# Nanobody substitutions against an MGMT family protein

The target is an MGMT family protein from the DPANN group, or possibly one domain of it.

Target sequence: MAFNEKIWELCKKIPRGRVMTYKLLAEAAGTKAYRAVGNAMNKNPNGLLVCGYGKDMVPCHRVVDSSGHLRGFAHGLNAKARLLRMEGIGIKEDRVVNFKMVTYRFTRKLRKK

Starting nanobody: QVQLVESGGGMVQPGGSLRLSCAASGFTFSIYFMSWVRRAPGKGPEWVSTIFDDGSGTYYADSVKGRFTISRDNAKNTLYLQMNSLKPEDTALYYCARIDSDPETDEPLDHWGQGTQVTVSS

Predicted complex (target, then binder):
């Protein structure tokens, strides 16, 4: 499986109402290439705005930096914030409210798969 | 019960225009992002355009940019697609869709109507 496709498949597993960090996603993929993960998110062809919800949708809007900052999004940070709010995640000044409470971590079973 | 009813399709020559409408009922239209999706003969669904709940943002597939305009009237619970400079490859059944999922399972909630046929032929 190509690197971007591996990252996108892991990203699909982030539930609605939760976020993950670029660092956590990279670690789940077995890499420390955090910038490469960010590039994969930027190249996502199946984001929510262009794909709708479904099995093919890659929720790149649910990936933020380790401080809870939205950082970047192919459609701009205003769109990212609106998508997260629609999913019940509070956003203030481009940062996730209650960041630690809404951060998702894969279980050991999911990461081995 | 959620209902979406598309209309405004028809037969036009290349270069022609059509305006599609989608009448929404059974839900609070103004709080949902909406999209148009089309299905050409023998092909799977193709995303066309998305609009924010308040209309403040619009997004288009590359194949329709500059020719199609999505809009909404939240007071009338209606979504629109203005299609200009139509091409034979725009021939498809057009659906409006509410962007939604089950908040507990993240399963998509399939909310679209029967669609409206657009046929562009010389």
């Amino acid at each position: 499986m190509a690197f971007n496709e591996k990252i996108w498949e892991l990203c699909k597993k982030i539930p609605r109402g939760r976020v993950m960090t670029y660092k956590l996603l990279a670690e789940a993929a077995g890499t420390k290439a955090y910038r490469a993960v960010g590039n994969a998110m930027n190249k996502n062809p199946n984001g929510l705005l262009v794909c709708g919800y479904g099995k093919d949708m890659v929720p790149c809007h649910r990936v933020v930096d380790s401080s809870g900052h939205l950082r970047g999004f192919a459609h701009g940070l205003n769109a990212k914030a609106r998508l997260l709010r629609m999913e019940g995640i509070g956003i203030k000044e481009d940062r996730v409210v209650n960041f630690k409470m809404v951060t998702y971590r894969f279980t050991r079973k999911l990461r081995k798969k | 019960q959620v209902q979406l009813v598309e209309s405004g399709g028809g037969m036009v020559q290349p270069g022609g225009s059509l305006r599609l409408s989608c009448a929404a009922s059974g839900f609070t239209f103004s709080i949902y992002f909406m999209s148009w999706v089309r299905r050409a003969p023998g092909k799977g669904p193709e995303w066309v355009s998305t609009i924010f709940d308040d209309g403040s943002g619009t997004y288009y597939a590359d194949s329709v940019k500059g020719r199609f305009t999505i809009s909404r009237d939240n007071a009338k619970n209606t979504l629109y697609l203005q299609m200009n400079s139509l091409k034979p490859e725009d021939t498809a059944l057009y659906y409006c869709a509410r962007i939604d999922s089950d908040p507990e399972t993240d399963e998509p909630l399939d909310h679209w109507g029967q669609g409206t046929q657009v046929t562009v032929s010389s």

The site comprises target residues L49, V50, C51, A79, R82, L83, M86 and E87 in helices, and R16, G17, G52, Y53 and H75 in loops. Below, residues belong to the nanobody unless marked as the target's, and numbering runs sequentially along each chain rather than following an antibody scheme.

All structures and binding effects here are computed, not measured. Each variant is built on and compared with the running best, initially the starting nanobody.

## F52->Y

F52 in CDR2 rests against target A79 and R82. What does adding a hydroxyl to its ring do?

Prediction: The substitution is damaging and is dropped. The variant cannot be placed reliably on the target, so one can only suggest that the hydroxyl is hard to accommodate against the helix.

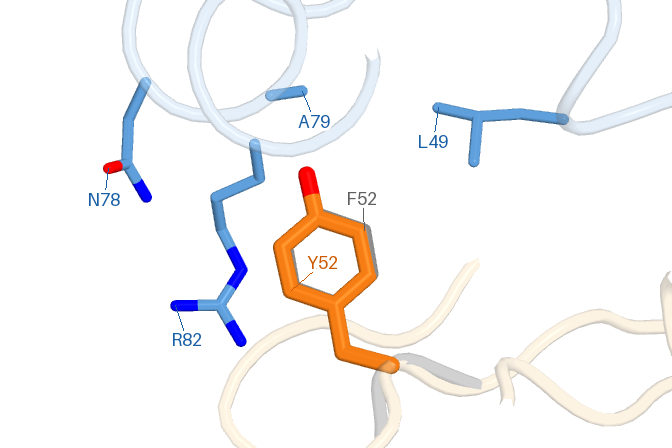
F52->Y laid onto the earlier design's pose, with the old side chain gray, the new one orange, and target L49, N78, A79 and R82 blue. The close-ups each come from a single predicted structure, whose polar contacts are dashed; the text counts only contacts that most of the models share.

## T50->L

T50 in CDR2 has no consistent contact with the target. How does leucine fare there?

Prediction: It is strongly advantageous, and this variant becomes the running best. L50 reaches target L49, suggesting that a longer, nonpolar side chain complements this hydrophobic spot better than threonine.

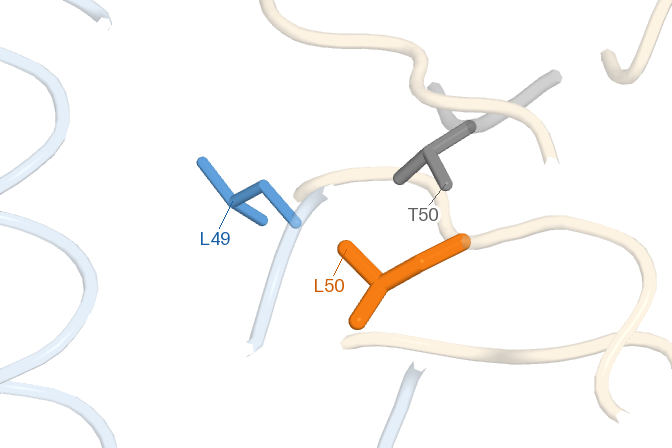
T50->L beside target L49.

## F33->G

F33 in CDR1 lies against target R82 and M86. What happens when its side chain is removed?

Prediction: The loss is damaging, so F33 stays. Glycine only grazes target M86, while F52 loses target A79 and Y59 loses target H75. The ring probably both supplies packing and helps seat CDR2.

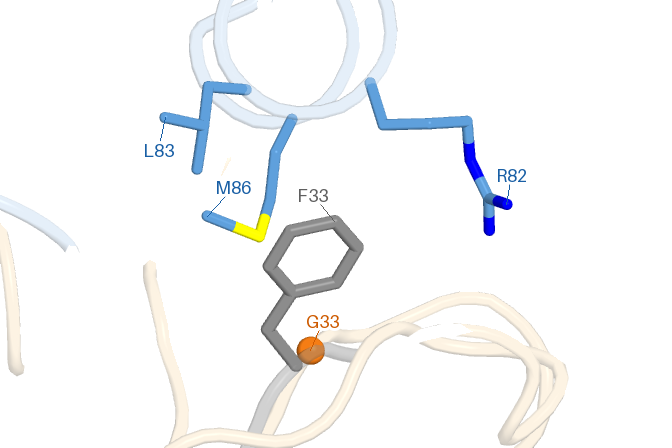
F33->G with target R82, L83 and M86.

## E104->S

E104 in CDR3 makes no lasting contact with the target. Does a small, neutral serine matter here?

Prediction: Serine is advantageous and is carried forward. It makes no lasting contact either, so the contacts do not explain the gain.

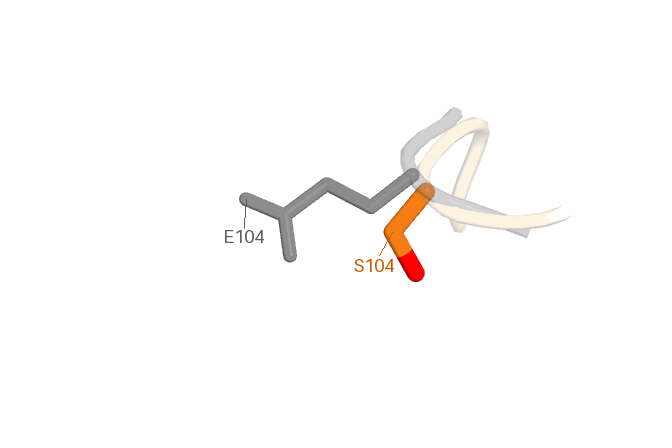
E104->S, with no target residue near enough to draw.

## D100->G

D100 in CDR3 forms a backbone hydrogen bond with target R16. What follows from trimming it to glycine?

Prediction: The change is advantageous, and G100 joins the running best. The hydrogen bond persists, as it needs no aspartate side chain. The benefit may come from shedding charge or bulk within the loop.

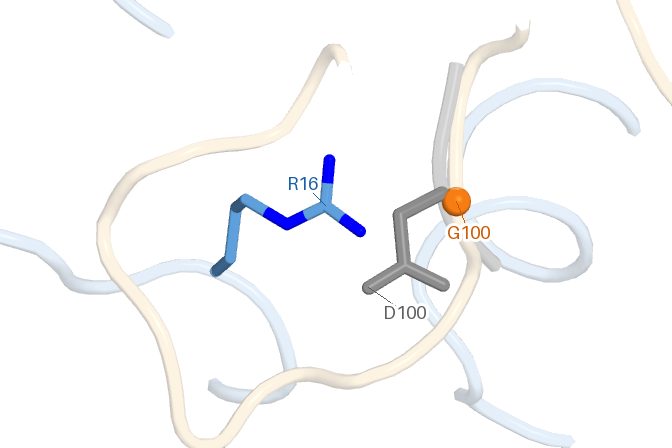
D100->G beside target R16.

## D102->Y

D102 in CDR3 only brushes target R16. How does a large aromatic residue compare?

Prediction: Tyrosine is tolerated, with no clear change, and D102 is kept. Y102 lies against target G17, E87 and G88, and L50 regains a contact with target L49 that had lapsed. Touching more of the target need not improve a design.

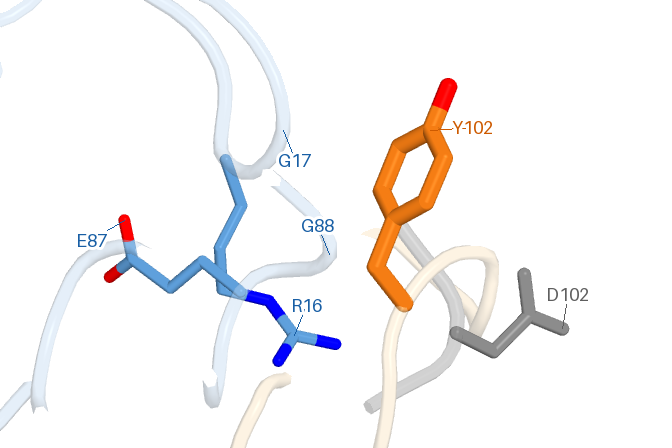
D102->Y with target R16, G17, E87 and G88.

## I99->R

I99 in CDR3 nestles against target Y53 and M86. What is the effect of arginine?

Prediction: It is severely damaging, and I99 remains. No dependable binding arrangement emerges. A long, charged side chain is probably a poor match for the tyrosine ring and methionine that isoleucine covers.

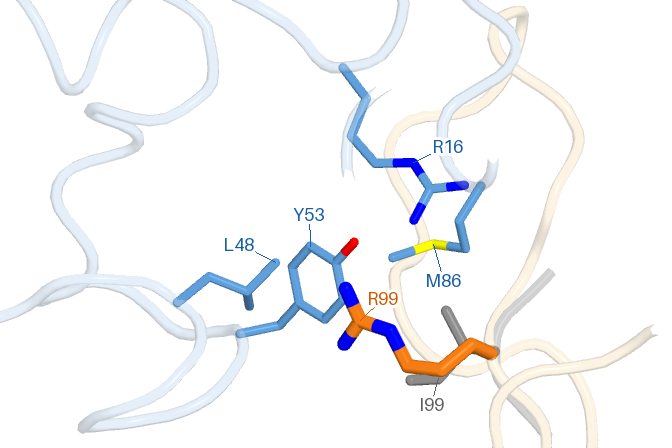
I99->R laid onto the earlier design's pose, with target R16, L48, Y53 and M86.

## G100->W

G100 meets target R16 through a backbone hydrogen bond. What if it becomes tryptophan?

Prediction: This variant is damaging and is set aside. The bond survives, so the contacts offer no explanation, although the large indole may crowd the loop.

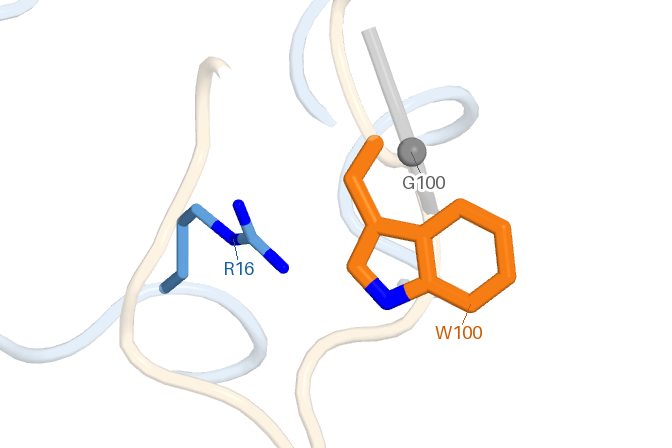
G100->W beside target R16.

## P108->N

P108 in CDR3 sits against target R16 and Y53. How does a polar amide serve in its place?

Prediction: Asparagine is damaging, and proline is retained. N108 hydrogen-bonds to target R16 and still touches target Y53. The new bond apparently cannot make up for the shape or backbone restraint of the proline ring.

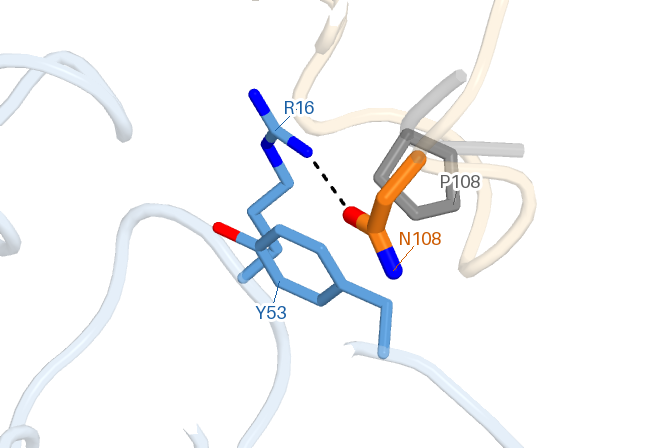
P108->N with target R16 and Y53.

## D54->E

D54 in CDR2, like its neighbor D53, forms a salt bridge with target R82. What does lengthening it by a methylene do?

Prediction: The longer acid is damaging, so D54 stays. Glutamate keeps the salt bridge, but S56 loses its hydrogen bond to target R82. The extra reach probably disturbs the arrangement of polar groups around that arginine.

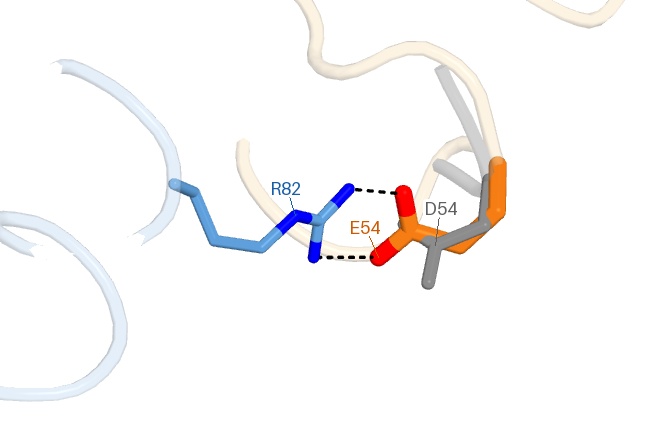
D54->E beside target R82.

## G100->S

G100 has no side chain, and its link to target R16 is a backbone hydrogen bond. How does serine compare?

Prediction: It is tolerated, leaving the design about level, and glycine is kept. The bond holds, T105 meets target R16 while P108 loses it, and L50 touches target L49 again. Taken with aspartate and tryptophan, this suggests that the position suits small, uncharged residues.

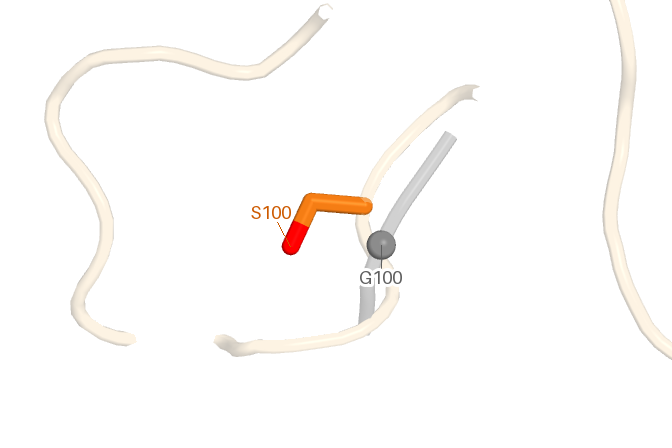
G100->S, with no target residue near enough to draw.

## I99->F

I99 presents a branched aliphatic surface to target Y53 and M86. What happens with an aromatic ring instead?

Prediction: Phenylalanine is highly damaging and is not adopted. It touches the same target residues, so lost partners do not explain the result. Hydrophobicity alone seems insufficient, and the larger, flat ring may fit the space poorly.

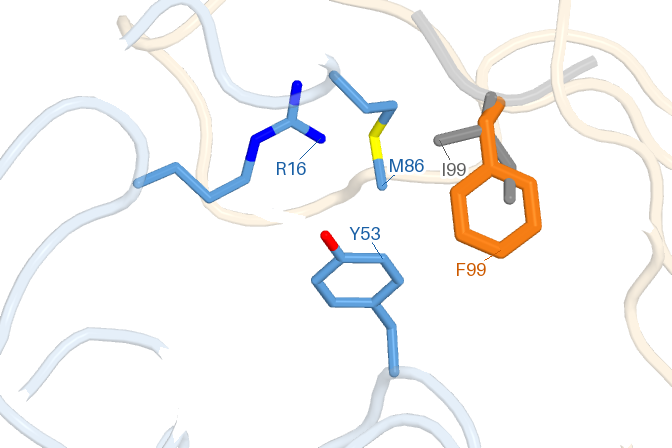
I99->F with target R16, Y53 and M86.

## D102->N

D102 makes only glancing contact with target R16. What comes of removing its charge while keeping its size?

Prediction: Asparagine is tolerated, with essentially no effect, and the running best is unchanged. N102 gains a backbone hydrogen bond with target R16. As with tyrosine, added contact here seems to count for little.

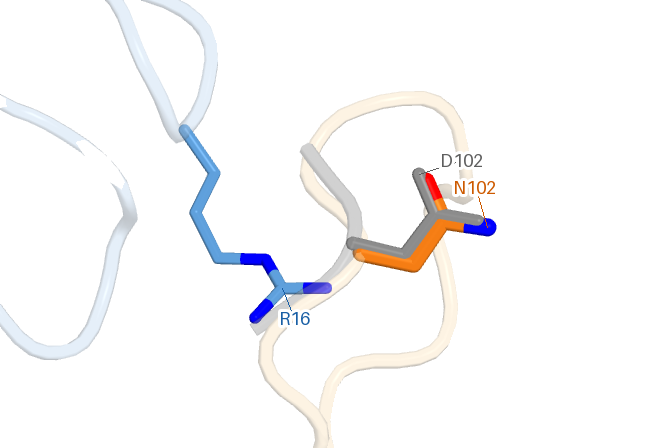
D102->N beside target R16.

## F33->W

F33 covers target R82 and M86. How does a larger ring system fare?

Prediction: Tryptophan is strongly damaging, so phenylalanine stays. W33 keeps those partners and adds target L83, but F52 loses target A79. The extra bulk may push CDR2 away from the helix. Since glycine also does poorly, the position appears sensitive to size in both directions.

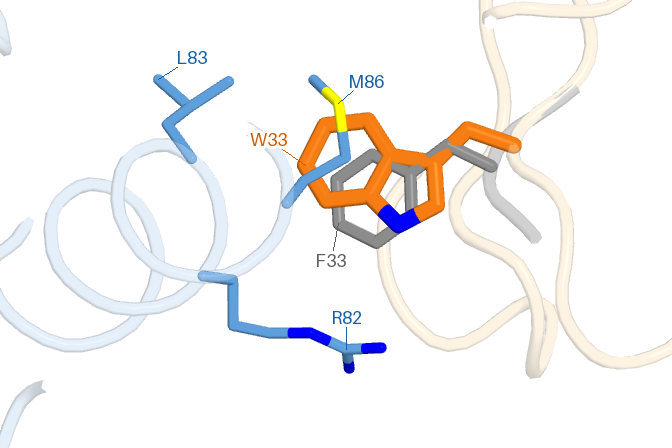
F33->W with target R82, L83 and M86.

## P108->V

P108 leans on target R16 and Y53. What does valine, also compact and nonpolar, do here?

Prediction: It is severely damaging and is discarded. Valine touches the same residues, so the contacts leave the loss unexplained. Proline's hold on the loop's conformation may be what matters.

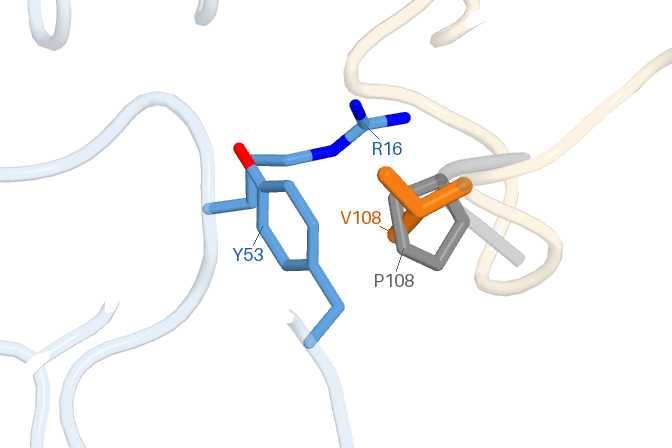
P108->V with target R16 and Y53.

## P108->D

P108 contacts target Y53 and the positively charged target R16. What is the effect of placing an acid there?

Prediction: Aspartate is strongly damaging, and P108 remains. D108 forms a salt bridge with target R16 and still meets target Y53. Amide, aliphatic and acidic replacements all fall short, which points to a role for the proline ring itself.

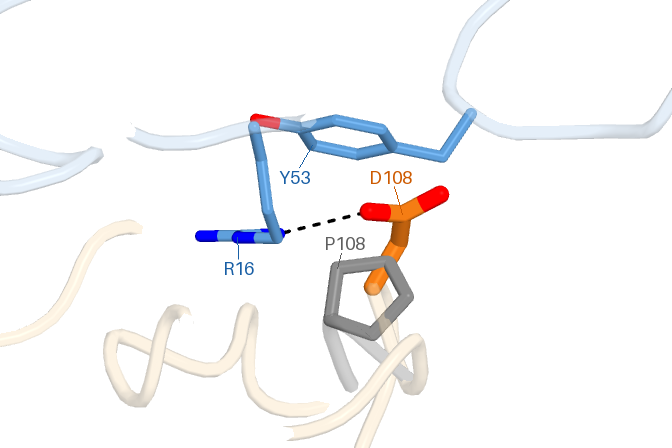
P108->D with target R16 and Y53.

## Y59->M

Y59 in CDR2 rests on target L49 and H75. How does a flexible methionine compare?

Prediction: The substitution is highly damaging, so tyrosine is kept. The modelled complex is too uncertain for contacts to be assigned. Plausibly, the broad, rigid ring provides support that a slender chain cannot.

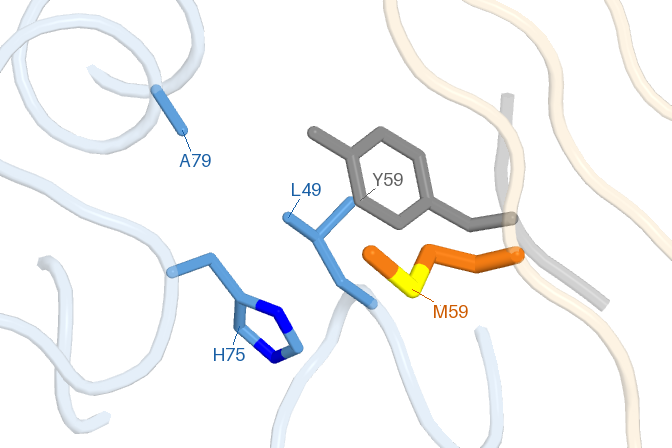
Y59->M with target L49, H75 and A79.

## I99->E

I99 makes nonpolar contact with target Y53 and M86. What if it becomes glutamate?

Prediction: This is severely damaging, and isoleucine stays. E99 keeps both partners, adding a salt bridge with target R16 and a hydrogen bond to target Y53. Stripping water from the carboxylate may cost more than those bonds repay.

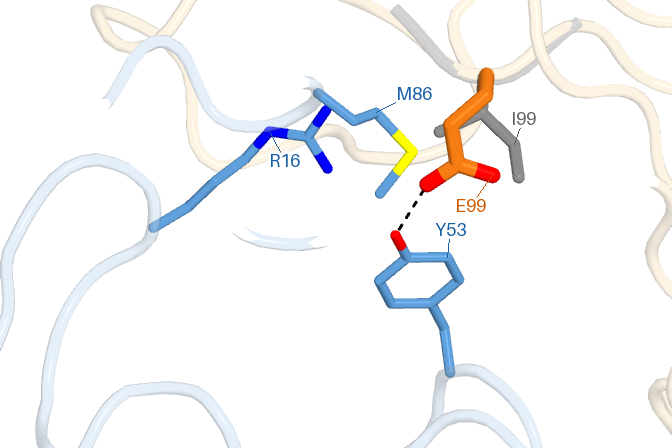
I99->E with target R16, Y53 and M86.

## F52->K

F52 lies along target A79 and R82. What does lysine do in its place?

Prediction: It is strongly damaging and is not carried forward. The variant has no reliable placement on the target. A likely reason is that lysine gives up the ring's packing while bringing positive charge near target R82.

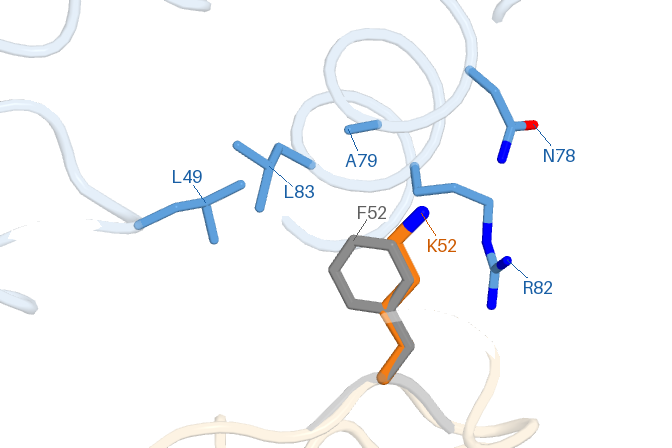
F52->K laid onto the earlier design's pose, with target L49, N78, A79, R82 and L83.

## The overall best design

The best design carries T50->L, E104->S and D100->G. Together they are predicted to be strongly advantageous over the start, and the interface is modelled with confidence.

Final sequence: QVQLVESGGGMVQPGGSLRLSCAASGFTFSIYFMSWVRRAPGKGPEWVSLIFDDGSGTYYADSVKGRFTISRDNAKNTLYLQMNSLKPEDTALYYCARIGSDPSTDEPLDHWGQGTQVTVSS

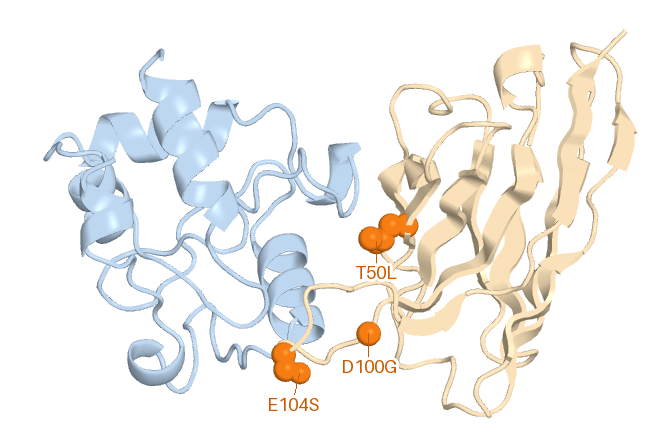
The whole final complex, with the target pale blue, the nanobody pale orange and the side chains that differ from the start as orange spheres.

## What this target wants from a binder

Around target A79, R82 and M86, the predictions favor phenylalanine at nanobody positions 33 and 52. Target R82 also takes salt bridges from D53 and D54 and a hydrogen bond from S56, with the shorter acid preferred at 54.

Near target L49, they favor tyrosine at 59 and leucine at 50, although the leucine's contact comes and goes and is not a steady feature of the final model. Framework W47 covers target V50, C51 and G52, but like D53 and S56 it is never varied, so its importance is untested.

In CDR3, the predictions favor isoleucine at 99 against target Y53 and M86, and proline at 108 against target R16 and Y53. Position 100 does best small and uncharged, serine is preferred to glutamate at 104, and 102 accepts aspartate, asparagine or tyrosine.

The predictions argue against charge at 52 or 99, a hydroxyl on the ring at 52, extra bulk at 33, 99 or 100, and loss of the rings at 33, 59 or 108. At 99 and 108, they favor keeping the existing shape over gaining a hydrogen bond or salt bridge.